Q: The target is a cytidyltransferase-like domain-containing protein from the Patescibacteria group, possibly a single domain: MKKTGMVFGVFDCLHEGHKYFLAEAAKQCDELFVVVATDEVVEELKGHYPERTYENRVGALKVFNARFQVLPGDEIVGSWEVFEKVRPDIVFLGYDQEAIAEELRQRKMPFLFLDAHHPERYKSSLMHLE

The starting antibody Fv is: VH: QVQLVQSGAEVKKPGSSVKVSCKASGYTLSDYETHWVRQAPGQGLEWIGYIVAVIDLTEYNQKFKDKATITADESTNTAYMELSSLRSEDTAVYYCARGGGGFSYWGQGTLVTVSS VL: DIQMTQSPSTLSASVGDRVTITCSASSSIFPLHWYQQKPGKAPKLLIYTVDDLQSGVPARFSGSGSGTEFTLTISSLQPDDFATYYCHQDYSDENTFGQGTKVEVK

Co-folded model of the target and the binder:
Amino acid sequence: MKKTGMVFGVFDCLHEGHKYFLAEAAKQCDELFVVVATDEVVEELKGHYPERTYENRVGALKVFNARFQVLPGDEIVGSWEVFEKVRPDIVFLGYDQEAIAEELRQRKMPFLFLDAHHPERYKSSLMHLE
Amino acid sequence: QVQLVQSGAEVKKPGSSVKVSCKASGYTLSDYETHWVRQAPGQGLEWIGYIVAVIDLTEYNQKFKDKATITADESTNTAYMELSSLRSEDTAVYYCARGGGGFSYWGQGTLVTVSS
Amino acid sequence: DIQMTQSPSTLSASVGDRVTITCSASSSIFPLHWYQQKPGKAPKLLIYTVDDLQSGVPARFSGSGSGTEFTLTISSLQPDDFATYYCHQDYSDENTFGQGTKVEVK
């Protein structure tokens, strides 16, 4: 059976920590959906725009792995409309994505934490779920 | 308070099998990878494989794919590794470990001794 | 699979010495982790992702490197540091450990 995975993030200025997280996620599924926060959502959540535009961030992800299925994050924070487009078999989470884990528990959706040590390397992309 | 507690030492005859348990406490086993590593007497560490319990995904070191079977039971929060067709060179301490950016938590180890 | 070779295999040192252990990978990797193991005990994570110190590990331990070459350094060896050290890569589908470096009393 083909397994679909999903990850969430800003992925601004793609660095080795992002690449490690994405590679680990990709190893554990047949198809990986990468949900990328839009510029406006990042500004809403963090108080500043990302260093790279949404389009540039998507481009860097596809250069890293052309097989990634990149989707924009929801325009309305907390709506989780992305799950109507794709219902993944598993969601992979970084250290600082506990708010997403809680949402997935409520929805009874499988997830796996890939890194419990160093949240700054994987993001700053928790939507805000503060 | 994260802890992995393994089953006790085993003495086995060649050709038999053994199943080692690894009970997680302080966290939900299916939220993390569980890895297995062995160490023969006086030797280094060898990675055996891992399980992603929530989707029953396993990966093995090629050397062990016909030797080891890794499983998990979410209801008891316990991972298992079964070793089959035991030979004397399978004598080792077997560890379970929680994955996620290096192995930060390890079981205490289970000595499996294979002798006639 | 990716082969990990540690150097030296055995190192004799005195308390207060600066100790350097290297780990060479057969191809470029990221990340790399370091463990300490004492006889009869499970390994203990020291350094994860090349250079990040695990909680509770003394500041005299540090890691560095990139590509195929990585280094664990103990700035001033203490009596508690006589042990065997392993590097570990989880970059590829098959994890591999280096063969180990035993740091023993001179």

Where do they meet?

A: The site spans a helical face from Glu16 to Gln28, Arg105, and a strand and loop from Pro110 to His117. All structures and binding effects here are computed predictions, not measurements. Antibody residues are marked HC (heavy chain) or LC (light chain) and numbered sequentially along each; unmarked residues are the target's.

Q: What does HC Glu33 to Gln do?

A: It gives a predicted gain and becomes the working design. This CDR-H1 glutamate sits near the negative Glu24. Glutamine keeps the hydrogen bond to Gln28 without the charge, which probably outweighs losing contacts with Leu112, Lys3 and Leu114.

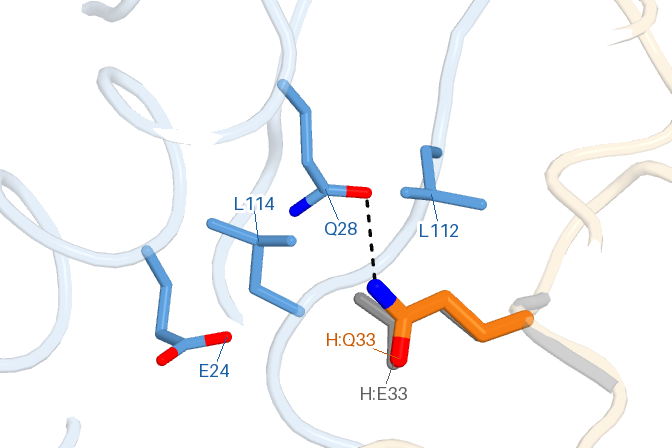
HC Gln33 (orange) replaces Glu (gray) near target Glu24, Gln28 and Leu112 (blue). In every panel, a dashed line is a polar contact in that particular model; the text counts only contacts that most of the models share.

Q: And HC Gly101 to Asp with LC Asp51 to Ser?

A: Computed binding goes down, so neither stays. The new CDR-H3 aspartate forms a salt bridge with Arg121 but also approaches Asp115, where repulsion may cost more. LC Ser51 loses a faint contact with Lys123.

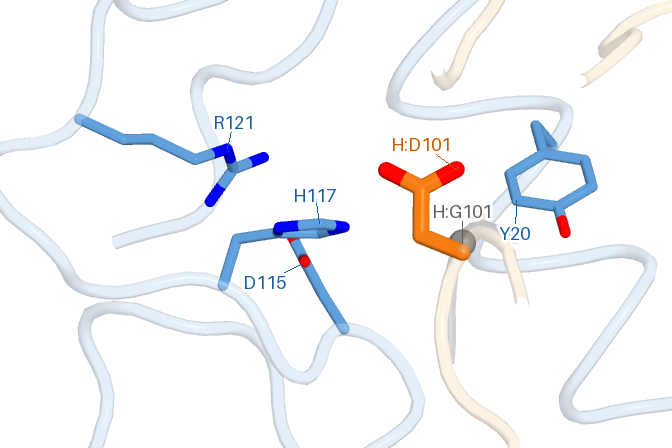
HC Gly101 to Asp, with Asp115, His117 and Arg121.

Q: What about LC Tyr48 to Phe with LC Asp93 to Asn?

A: The prediction is essentially unchanged, and the working design stands. In the framework, LC Phe48 still rests against His117 and adds Arg121, suggesting the hydroxyl is dispensable. LC residue 93 only grazes Lys27 either way.

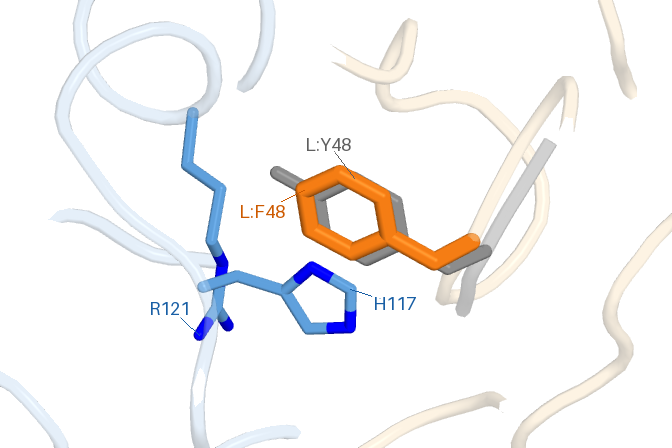
LC Tyr48 to Phe, beside His117 and Arg121.

Q: How does HC Asp31 to Glu with LC Tyr91 to Leu fare?

A: This candidate comes out level in the prediction and is not adopted. The longer acid preserves the Arg105 salt bridge and the backbone hydrogen bond to Phe113. In CDR-L3, LC Leu91 keeps its backbone bond to Lys27 and adds contact with Tyr20.

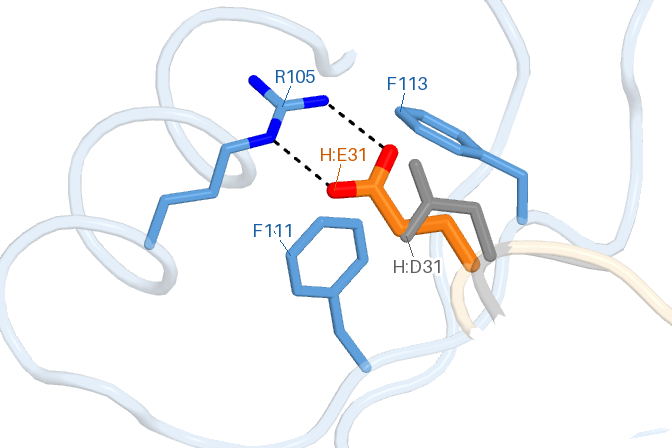
HC Asp31 to Glu, with Arg105, Phe111 and Phe113.

Q: Suppose the edits are HC Asp31 to Gly, HC Tyr50 to Asn and HC Ile55 to Val?

A: The predicted loss is large, and all are dropped. No reliable binding arrangement emerges, so the new contacts are unknown. Glycine cannot form the Arg105 salt bridge, a plausible cause, but the CDR-H2 edits also alter residues that lie against Ile90 and brush Gln28.

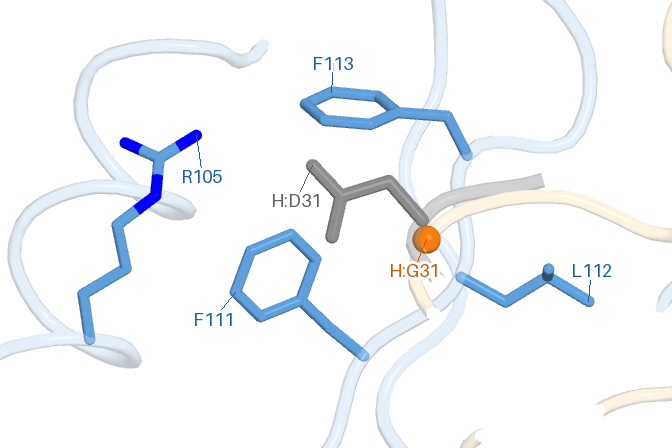
HC Asp31 to Gly, near Arg105, Phe111 and Phe113.

Q: What follows from LC Pro31 to Glu with LC Thr49 to Ile?

A: That is a far poorer predicted binder and is set aside. Both new residues touch Tyr20, but LC Phe30 leaves Glu16 and Tyr20 for Phe64, and LC Tyr91 loses its bond to Lys27. The pair seems to disturb the light chain's seating on the helix, despite a new salt bridge from LC Asp52 to Arg121.

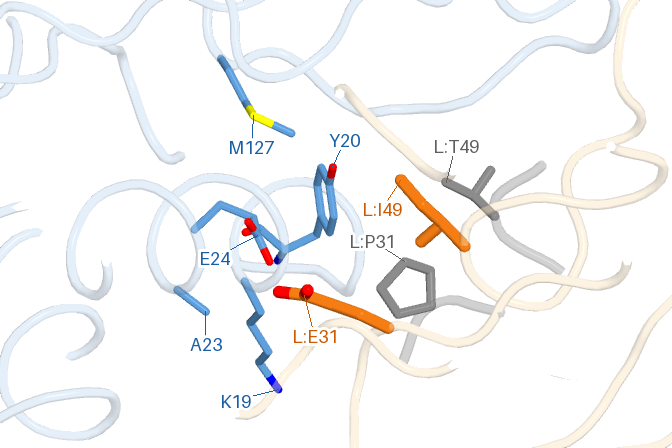
LC Pro31 to Glu and LC Thr49 to Ile, around Tyr20 and Glu24.

Q: And HC Ser30 to Thr with LC Phe30 to Ile?

A: Computed binding goes up, and both join the working design. In CDR-L1, LC Ile30 retains Glu16 and Tyr20 and adds Lys19, while LC Thr49 and LC Asp90 close onto Tyr20. The branched side chain may fit the helix better than a ring. HC Thr30, like serine, only skims Phe111 and Leu112, but neighboring HC Asp31 gains packing against Phe113, so either edit could contribute.

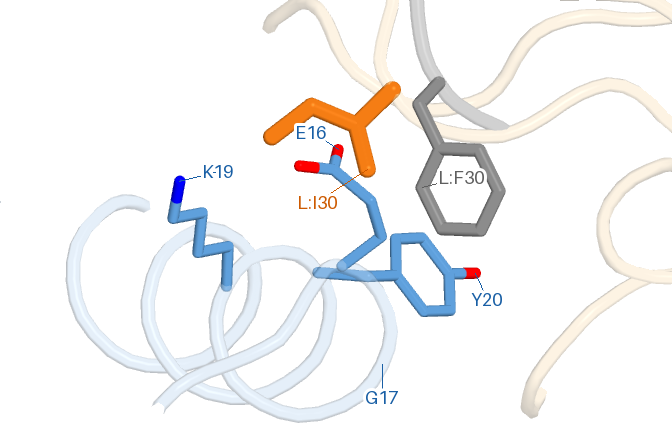
LC Phe30 to Ile, with Glu16, Lys19 and Tyr20.

Q: What about HC Asp31 to Glu with HC Gly101 to Val?

A: The pair is predicted to weaken binding and is not kept. HC Glu31 preserves the aspartate's contacts, which casts suspicion on HC Val101: it reaches Tyr20 but gives up the backbone bond to His117. The light chain also loses contact with Lys19 and Ala23.

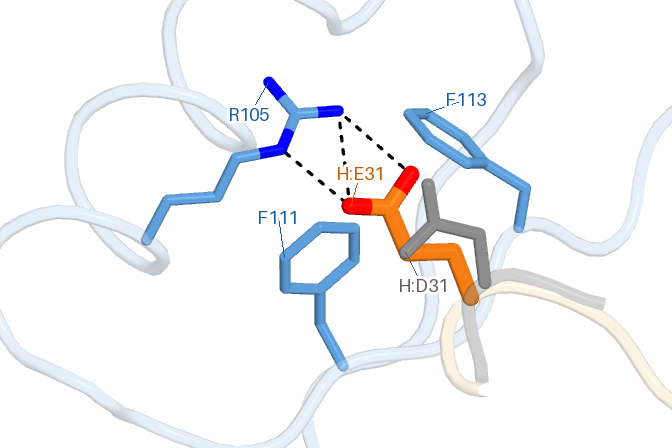
HC Asp31 to Glu, beside Arg105, Phe111 and Phe113.

Q: How about HC Gln33 to Glu with LC Tyr91 to Asp?

A: It comes out behind in the prediction, leaving the working design alone. HC Glu33 still bonds to Gln28 but restores the charge whose removal helped earlier. LC Asp91 loses the tyrosine's contact with Ala23 and its backbone bond to Lys27. Both edits may hurt.

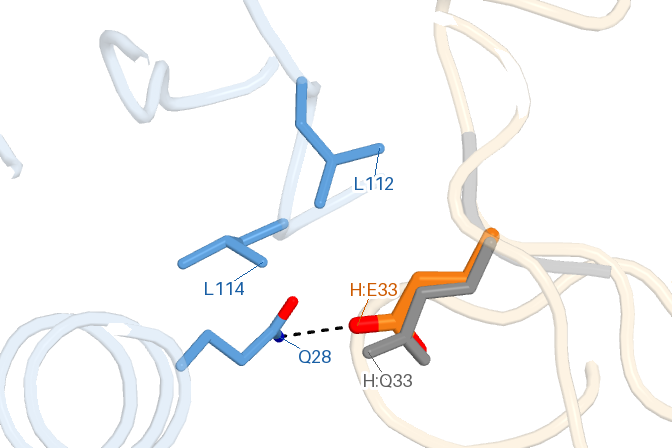
HC Gln33 to Glu, with Gln28, Leu112 and Leu114.

Q: And LC Tyr48 to Phe with LC Tyr91 to Gly?

A: Computed binding goes down sharply, so both are discarded. LC Phe48 still meets His117 and was tolerated before, making glycine the likelier cause. LC residue 91 loses Ala23 and its Lys27 bond, and other light-chain contacts with Lys19 and Tyr20 disappear.

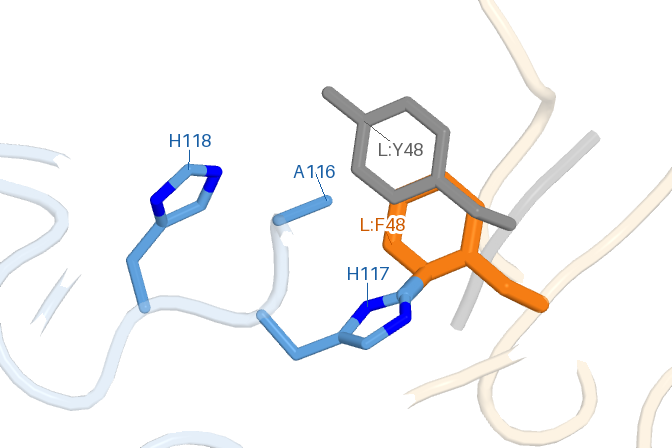
LC Tyr48 to Phe, near Ala116, His117 and His118.

Q: What does LC Tyr91 to Leu do alone?

A: It brings a predicted loss, so tyrosine stays. Leucine keeps the Ala23 and Lys27 contacts, but LC Ile30 comes away from Lys19 and Tyr20. The cost appears indirect, falling on the neighboring loop in this design.

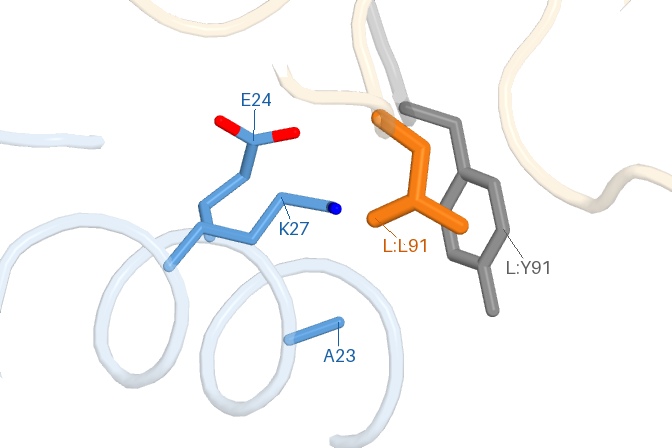
LC Tyr91 to Leu, with Ala23, Glu24 and Lys27.

Q: What happens with HC Gly102 to Trp and LC Asp90 to Asn?

A: This candidate comes out far behind in the prediction and is dropped. Tryptophan lies against Tyr20, Asp115 and Ala116, and asparagine turns a like-charge encounter with Glu24 into a hydrogen bond. Those attractive contacts do not explain the result. Packing is lost at Lys19, Ala23 and Gln28, so the added bulk may shift the interface.

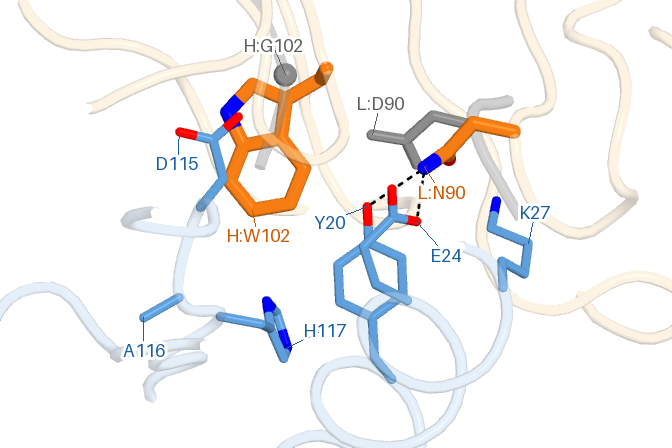
LC Asp90 to Asn and HC Gly102 to Trp, with Tyr20, Glu24 and Asp115.

Q: And HC Gly101 to Ser, LC Pro31 to Ala and LC Tyr91 to Leu?

A: Together they are predicted to strengthen binding, and all enter the working design. HC Ser101 keeps the backbone bonds to Leu114 and His117, LC Ala31 stays on Tyr20, and LC Leu91 trades Ala23 and Lys27 for Tyr20. Since leucine alone was unfavorable, the gain presumably needs one or both partner edits.

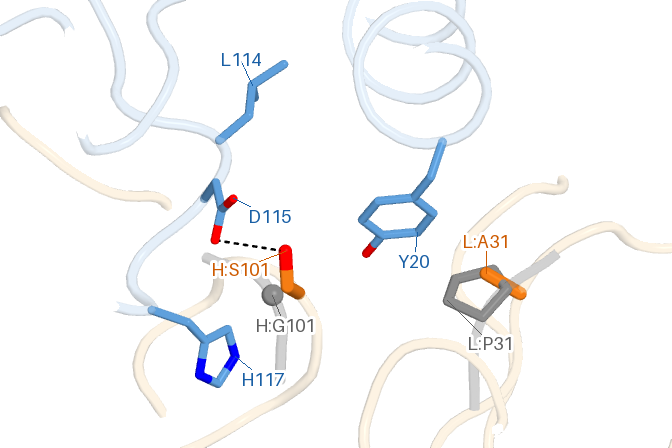
HC Gly101 to Ser and LC Pro31 to Ala, with Tyr20, Leu114 and His117.

Q: What about HC Ser101 to Arg, HC Ser104 to Pro and LC Thr49 to Asn?

A: A large predicted loss rules them out, and the antibody cannot be placed with confidence. Arginine and proline may distort CDR-H3 where it bonds to Leu114 and His117, while asparagine replaces a threonine that leans on Tyr20.

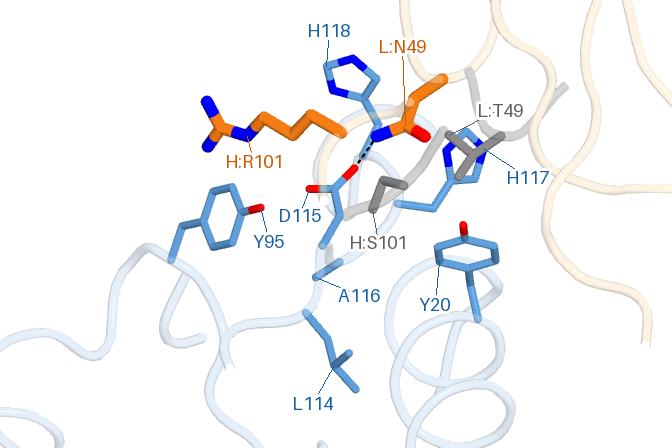
HC Ser101 to Arg and LC Thr49 to Asn, near Tyr20, Leu114 and His117.

Q: And HC Tyr50 to Leu, HC Leu57 to Pro and LC Gln54 to Asn?

A: The result is a much poorer predicted binder, so none is retained. The shorter LC Asn54 loses the hydrogen bond to His117. The heavy-chain edits remove only marginal contacts with Lys3, Lys27 and Gln28, though proline could also strain CDR-H2.

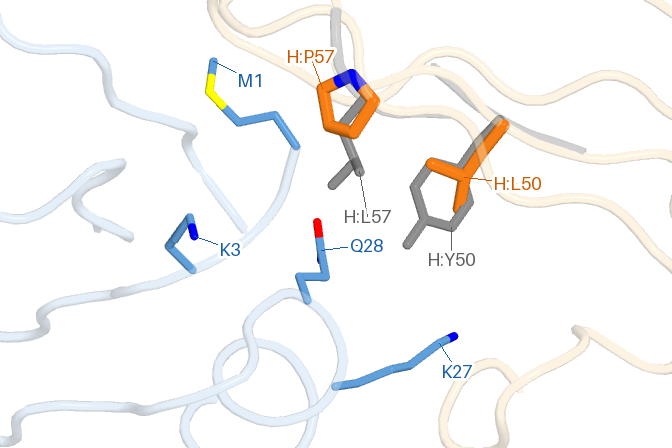
HC Leu57 to Pro and HC Tyr50 to Leu, with Lys3, Lys27 and Gln28.

Q: Which design is best overall?

A: The one carrying HC Thr30, HC Gln33, HC Ser101, LC Ile30, LC Ala31 and LC Leu91. It is a far better predicted binder than the start, with a confidently modelled interface: VH: QVQLVQSGAEVKKPGSSVKVSCKASGYTLTDYQTHWVRQAPGQGLEWIGYIVAVIDLTEYNQKFKDKATITADESTNTAYMELSSLRSEDTAVYYCARGGSGFSYWGQGTLVTVSS VL: DIQMTQSPSTLSASVGDRVTITCSASSSIIALHWYQQKPGKAPKLLIYTVDDLQSGVPARFSGSGSGTEFTLTISSLQPDDFATYYCHQDLSDENTFGQGTKVEVK

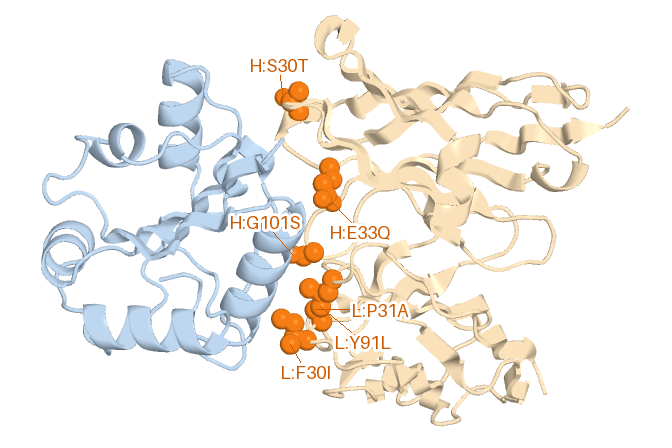
The final complex, with the target pale blue, the antibody pale orange and changed side chains as orange spheres.

Q: What does this target want from a binder?

A: The predictions favor an acid at HC position 31 for Arg105, a neutral amide at HC 33 for Gln28, and hydrophobic residues at HC 52, 54 and 55 against Leu112, Pro110 and Ile90. Around Tyr20, they favor nonpolar side chains at LC 30, 31 and 91, chosen in combination. His117 is best served by a small residue at HC 101, an aromatic ring at LC 48 and glutamine at LC 54.

They disfavor an acid at HC 33. On the weaker evidence of combined edits, they also disfavor bulk or charge at HC 101, bulk at HC 102, glycine at HC 31 or LC 91, acids at LC 31 or 91, and new prolines in the heavy-chain loops.